# Designing a minibinder for a metal-dependent transcriptional regulator

The target is a metal-dependent transcriptional regulator from Thomasclavelia saccharogumia, possibly just one domain of it. Its site spans helices, strands and loops, mixing hydrophobic and charged side chains.

Target sequence: MSLVTEKKYLRTIYQLSLQKKKIRQIDLALSLGYARSSISIMVKHLIKEDLIVIEDSFIFLTVKGMKIAKESLQVHQKVYGWLMNQGFLAFEASEYATKIADNFDEKFIKMLIEKNNTILSY

The starting binder, 77 residues long: MTPEEELDVLERQVAELKARMRRQGANSRIRRHYLQAVQNADLARFLGPGNSPGLMADLREEITELRRALEEARRAR

Here is the predicted structure of the unmutated complex.
């Protein structure tokens, strides 16, 4: 399982927890649009890595998992906002922010965006 | 007490109860209340506890239920 896939799952779980108190594997499957079998495989992986726990069929992020999810969400949100300021449509900004946040380290992205806003603001 | 100071206190209480869980052991009910309390505290910190009175109330309730679950399990031994 790739680190990109882990971050996406953890970010999605965190976002769901902002919307509802109790999250089951079906909620994750519906949110991501993935097959239940794919969800089950990844959930087993996330448990093994101490990133989530399941209790009474509910998914909870561990402290380690919460940290990764929040970091991923913050990076995604910053890139999204920067792309919206560049004039991308919301769906474009969302798609590109996901690709950028998942493929470049956070320090590089933050430095690039912060240093180049005035230069690229034409 | 400001909501931020209260959240600090409640987070400390969750940490103390975690230590108690490790010493005493935990059943499913204990683990569920603990996990929910940790989640509620994290969400309250993220959203701002002054902006999240419902989450703060839920956190207090989960801490109360966690204490009750730990005491009940201790007595049943």
């Amino acid at each position: 399982m790739s680190l990109v896939t882990e971050k996406k799952y953890l970010r999605t779980i965190y976002q769901l927890s902002l919307q509802k108190k109790k999250i089951r594997q079906i909620d994750l499957a519906l949110s991501l649009g993935y097959a239940r079998s794919s969800i089950s495989i990844m959930v087993k992986h996330l448990i093994k890595e101490d990133l989530i726990v399941i209790e009474d069929s509910f998914i909870f992020l561990t402290v380690k998992g919460m940290k990764i999810a929040k970091e991923s969400l913050q990076v995604h949100q910053k890139v999204y906002g920067w792309l919206m300021n560049q004039g991308f449509l919301a769906f474009e900004a969302s798609e590109y922010a996901t690709k950028i946040a998942d493929n470049f380290d956070e320090k590089f992205i933050k430095m690039l965006i912060e240093k180049n806003n005035t230069i690229l603001s034409y | 007490m400001t909501p931020e100071e209260e959240l600090d206190v409640l987070e400390r209480q969750v940490a103390e109860l975690k230590a108690r869980m490790r010493r005493q052991g935990a059943n499913s009910r204990i683990r569920r209340h603990y996990l929910q309390a940790v989640q509620n505290a994290d969400l309250a910190r993220f959203l701002g506890p002054g902006n999240s009175p419902g989450l703060m109330a839920d956190l207090r309730e989960e801490i109360t239920e966690l204490r009750r679950a730990l005491e009940e399990a201790r007595r049943a031994r």

All structures and outcomes here are a model's predictions, unverified by measurement. Edits always name binder residues. Each variant is made from, and compared with, the best so far, called the working design.

## Variant 1

What do Q39F and D42E do together? Binder Q39 grazes target S17, K21 and F60, while D42 hydrogen-bonds to target Y14, touches M66 and forms a salt bridge with K70.

Predicted affinity decreases, and no reliable pose emerges. Phenylalanine may crowd the site, or the longer glutamate may misplace its charge.

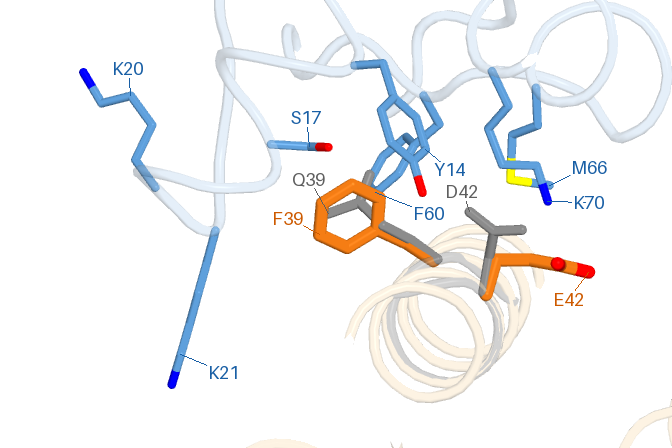
Q39F and D42E overlaid on the earlier pose, with old side chains gray, new ones orange, and target residues including Y14, K21 and K70 blue. Each close-up shows one of several predicted models, with close polar atoms joined by dashes; a bond that most other predictions lack is treated as absent in the text.

## Variant 2

Binder Q36 rests against target F60. How does Q36M fare?

It is inferior by the score, with an uncertain placement. Simply making this side chain hydrophobic is apparently not enough.

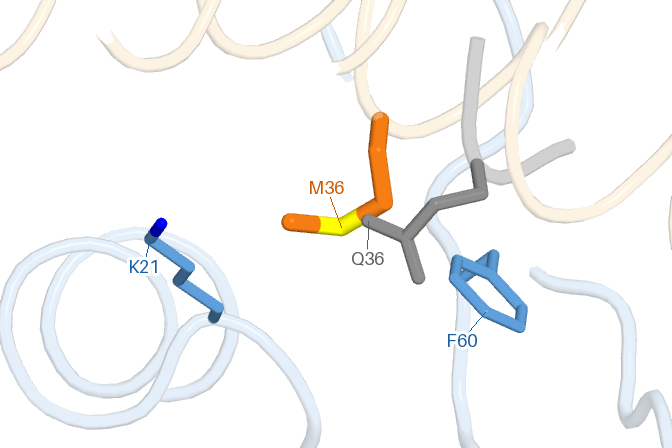
Q36M beside target K21 and F60.

## Variant 3

Binder L35 packs against target V53 and F60, and L43 against target Y14, S17 and L18. What follows from L35I with L43K?

The pair is computed to be unfavorable, and the binder finds no convincing position. Isoleucine's branching could fit poorly, or lysine could bring charge too near target L18.

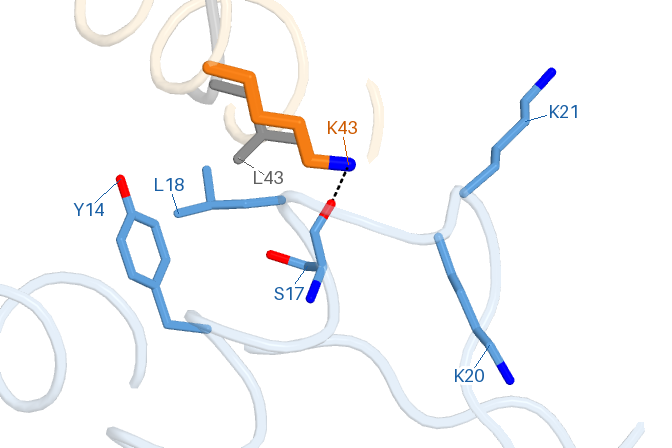
L43K near target Y14, S17 and L18.

## Variant 4

What about Q36F with D58W? Binder Q36 touches target F60, and D58, on the third helix, forms a salt bridge with target K21.

This variant is expected to be a weaker binder and lacks a trustworthy pose. Tryptophan cannot make that salt bridge, a possible cost, though the edits' effects are not separated.

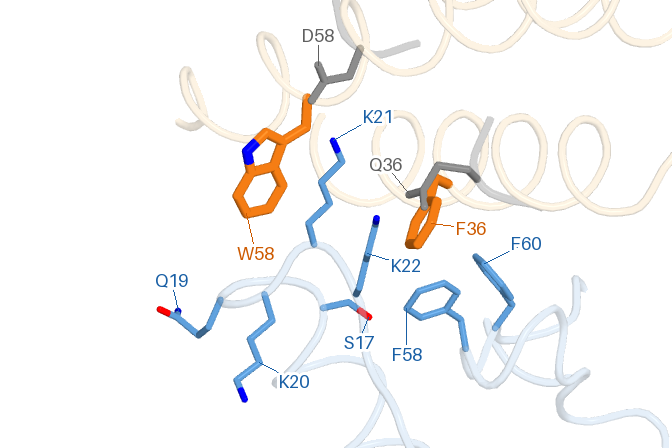
Q36F and D58W with target K21, K22, F58 and F60.

## Variant 5

Binder R31 lies against target E55 and pairs with its charge. What does R31Q change?

Binding becomes less likely, by the model, and the pose is unresolved. Neutral glutamine gives up the salt bridge, which probably helps secure this end of the interface.

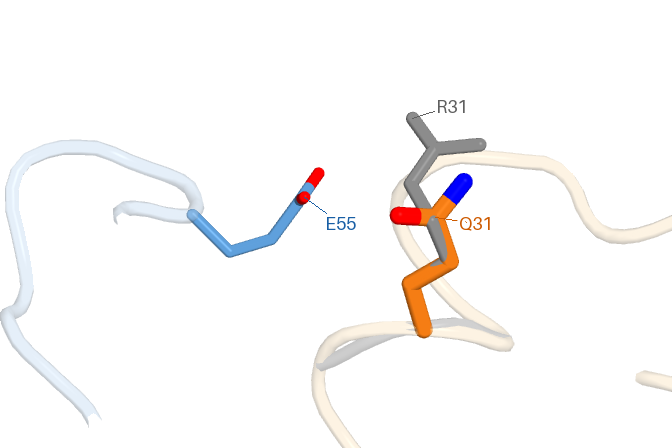
R31Q overlaid on the earlier pose beside target E55.

## Variant 6

Binder K18, on the first helix, has no lasting target contact, and Q36 still meets target F60. How do K18R and Q36F perform?

Predicted affinity increases greatly, and this becomes the working design. Binder F36 packs against target K22, F58 and F60, L35 gains target E55, and R18 makes no steady contact.

A ring nestling among target aromatics is a plausible explanation. However, neither edit is tested alone, and Q36F also appears in variant 4, so its companion edit matters.

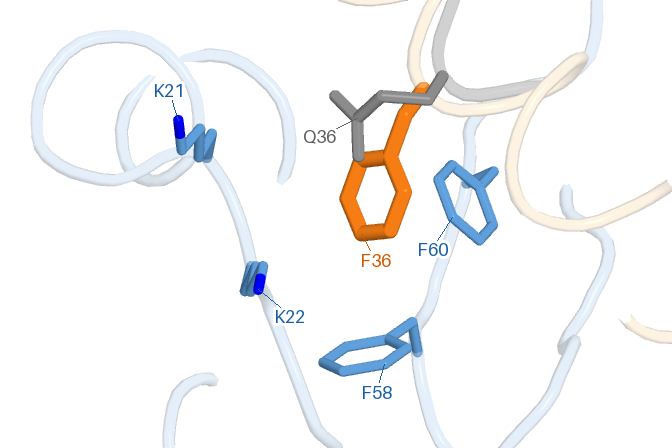
Q36F among target K21, K22, F58 and F60.

## Variant 7

Binder Q39 now hydrogen-bonds to the backbone of target K21, whose charge pairs with binder D58. What happens with Q39Y and D58Y?

The result is far inferior by the score, with no dependable pose. Two bulky rings may disrupt both links to that lysine.

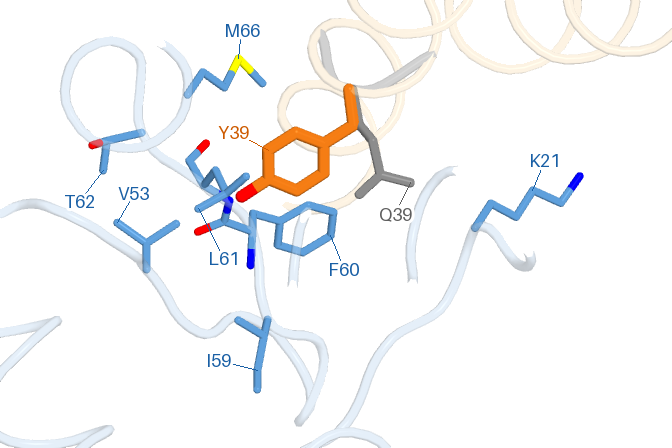
Q39Y overlaid on the earlier pose near target K21, F60 and M66.

## Variant 8

How do F36L and L43E compare with the working design? Binder F36 contacts target K22, F58 and F60, and L43 contacts target Y14, S17 and L18.

A much weaker binder is expected, and its position is unclear. Leucine may cover the aromatics poorly, and glutamate may be costly to bury.

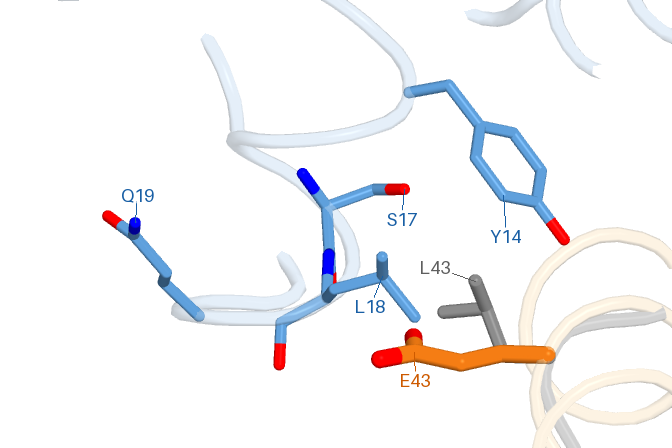
L43E overlaid on the earlier pose near target Y14, S17 and L18.

## Variant 9

Binder Q39 bonds to the target K21 backbone, and F46 lies against target Y14, L18, K70 and L73. What comes of Q39E with F46L?

These edits are computed to be strongly unfavorable, leaving no credible pose. Charged glutamate cannot donate a hydrogen bond as glutamine can, and leucine offers less surface; either could matter.

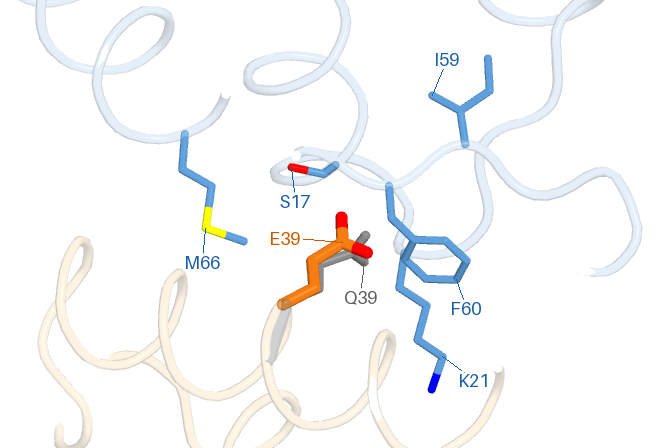
Q39E overlaid on the earlier pose near target S17, K21 and F60.

## Variant 10

What is the effect of S28G plus Q39H? Binder S28 hydrogen-bonds to target E55 and D56, and Q39 to the target K21 backbone.

By the model, binding is far less likely, and the placement is doubtful. Glycine removes a hydroxyl and may loosen the helix, while histidine may miss glutamine's bonding geometry.

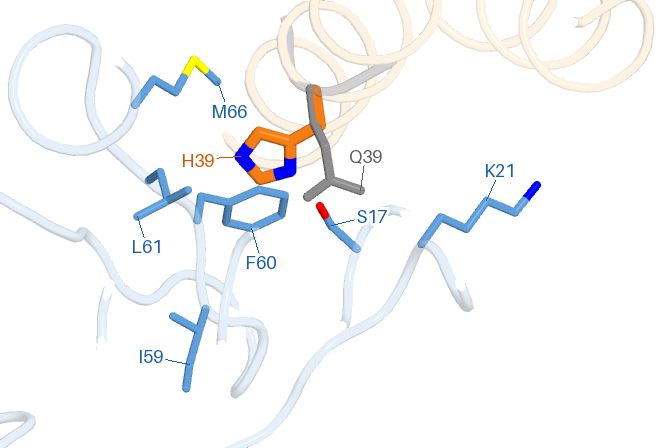
Q39H overlaid on the earlier pose near target S17, K21 and F60.

## Variant 11

Binder L43 sits against target Y14, S17 and L18. How does L43N turn out?

It is superior by the score and becomes the working design. Binder N43 hydrogen-bonds to target S17, including its backbone, and still touches L18. Binder Q39 also gains contact with target S17.

A short, neutral amide seems to satisfy polar groups that leucine only covers, without the length or charge of lysine and glutamate.

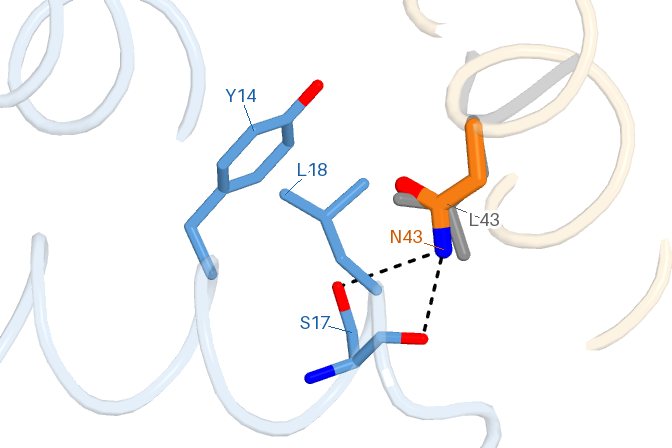
L43N beside target Y14, S17 and L18.

## Variant 12

Binder F36 touches target K22, F58 and F60, while D58 now has no persistent target contact. What do F36L and D58V bring?

Predicted affinity decreases sharply, and no pose is well supported. Losing the ring is the likelier cause, although valine could also unsettle the third helix.

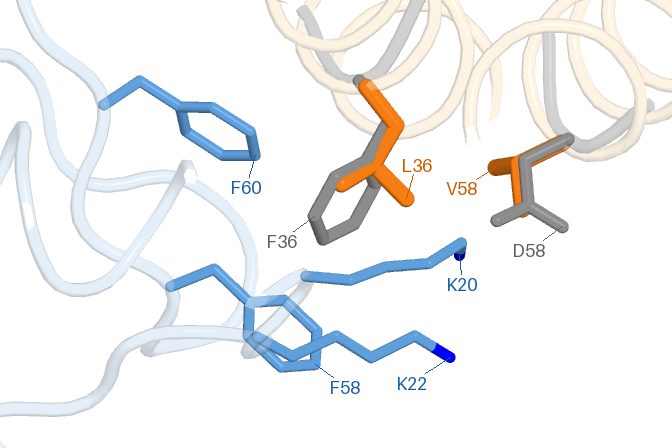
F36L and D58V overlaid on the earlier pose, with target K22, F58 and F60.

## Variant 13

Neither binder N40 nor T64 contacts the target consistently. What results from N40I with T64A?

This variant is expected to be a stronger binder and takes over as the working design. Binder I40 only brushes target K21, and A64 has no steady contact. Elsewhere, binder F36 gains packing against target K21, and binder E62 forms a salt bridge with it.

The helices may settle differently around that lysine, but neither edit can be credited individually.

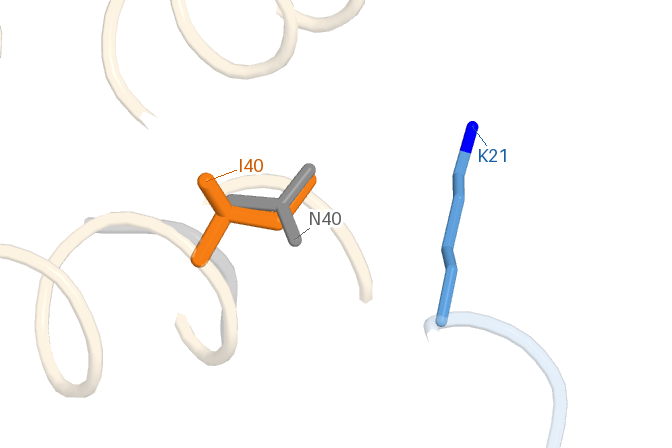
N40I beside target K21.

## Variant 14

Binder Q39 touches target S17 and bonds to the K21 backbone. How does Q39K do?

The edit is computed to be highly unfavorable, with no reliable pose. Lysine adds positive charge near target K21 and, like the other replacements tried here, probably cannot reproduce the amide's fit.

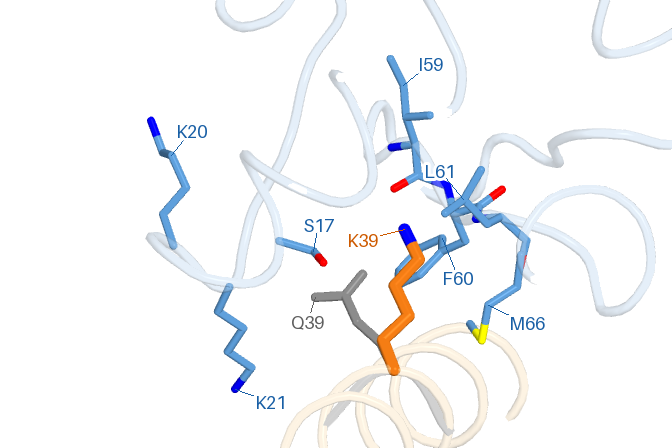
Q39K overlaid on the earlier pose near target S17, K20 and K21.

## Variant 15

What follows from F36Q with D42R? Binder F36 packs against target K21, K22, F58 and F60. Binder D42 hydrogen-bonds to target Y14, touches M66 and forms a salt bridge with K70.

The variant is much less likely to bind, by the model, and its orientation is uncertain. It loses the ring and puts a positive charge by target K70, and both may hurt.

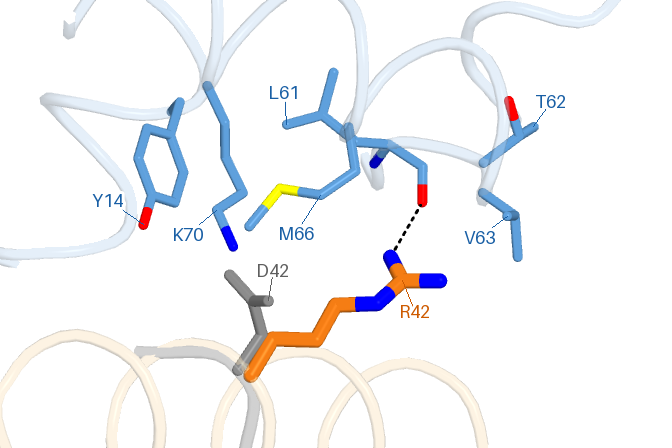
D42R near target Y14, M66 and K70.

## Variant 16

Binder F46 rests on target Y14, L18 and L73, and E62 pairs with target K21. How do F46W and E62A fare?

Predicted affinity decreases steeply, without a convincing pose. Tryptophan may be too large for this patch, and alanine cannot keep the salt bridge.

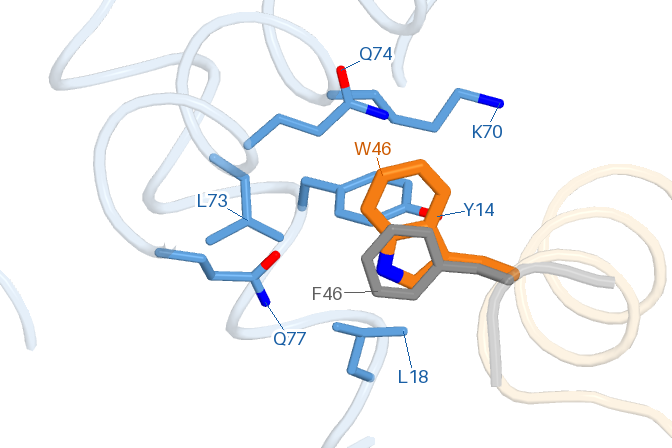
F46W overlaid on the earlier pose near target Y14, L18, K70 and L73.

## What the target wants from a binder

The best design overall is variant 13, carrying K18R, Q36F, N40I, L43N and T64A. It is far superior to the start by the score, and its interface is predicted with confidence.

Final sequence: MTPEEELDVLERQVAELRARMRRQGANSRIRRHYLFAVQIADNARFLGPGNSPGLMADLREEIAELRRALEEARRAR

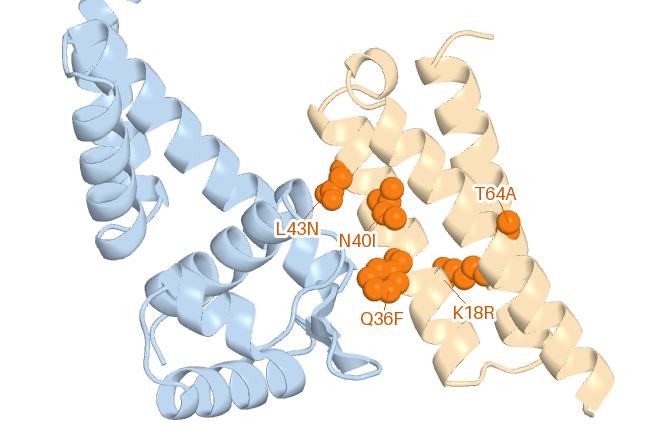
The final complex, with the target pale blue, the binder pale orange and side chains that differ from the start as orange spheres.

The binder's second helix carries most of the interface. At one end, the predictions favor a hydroxyl and positive charges, with binder S28, R31 and R32 facing target E55 and D56. Next come binder L35 against target V53 and F60, and a phenylalanine at 36 against target F58, F60, K21 and K22.

In the middle, they favor neutral amides: binder Q39 for the target K21 backbone and N43 for target S17. Acidic binder D42 and E62 meet target K70 and K21, respectively. Binder F46 covers target Y14, L18 and L73, with L47 also on L18. Binder R32 and L47 are never edited, so their roles rest on contacts alone.

The predictions argue most directly against glutamine at binder position 31, methionine at 36 and lysine at 39, each tested alone. Paired edits suggest, less certainly, avoiding any other replacement of Q39, loss of the ring at 36, a longer or positive side chain at 42, charge at 43, and a smaller or larger side chain at 46.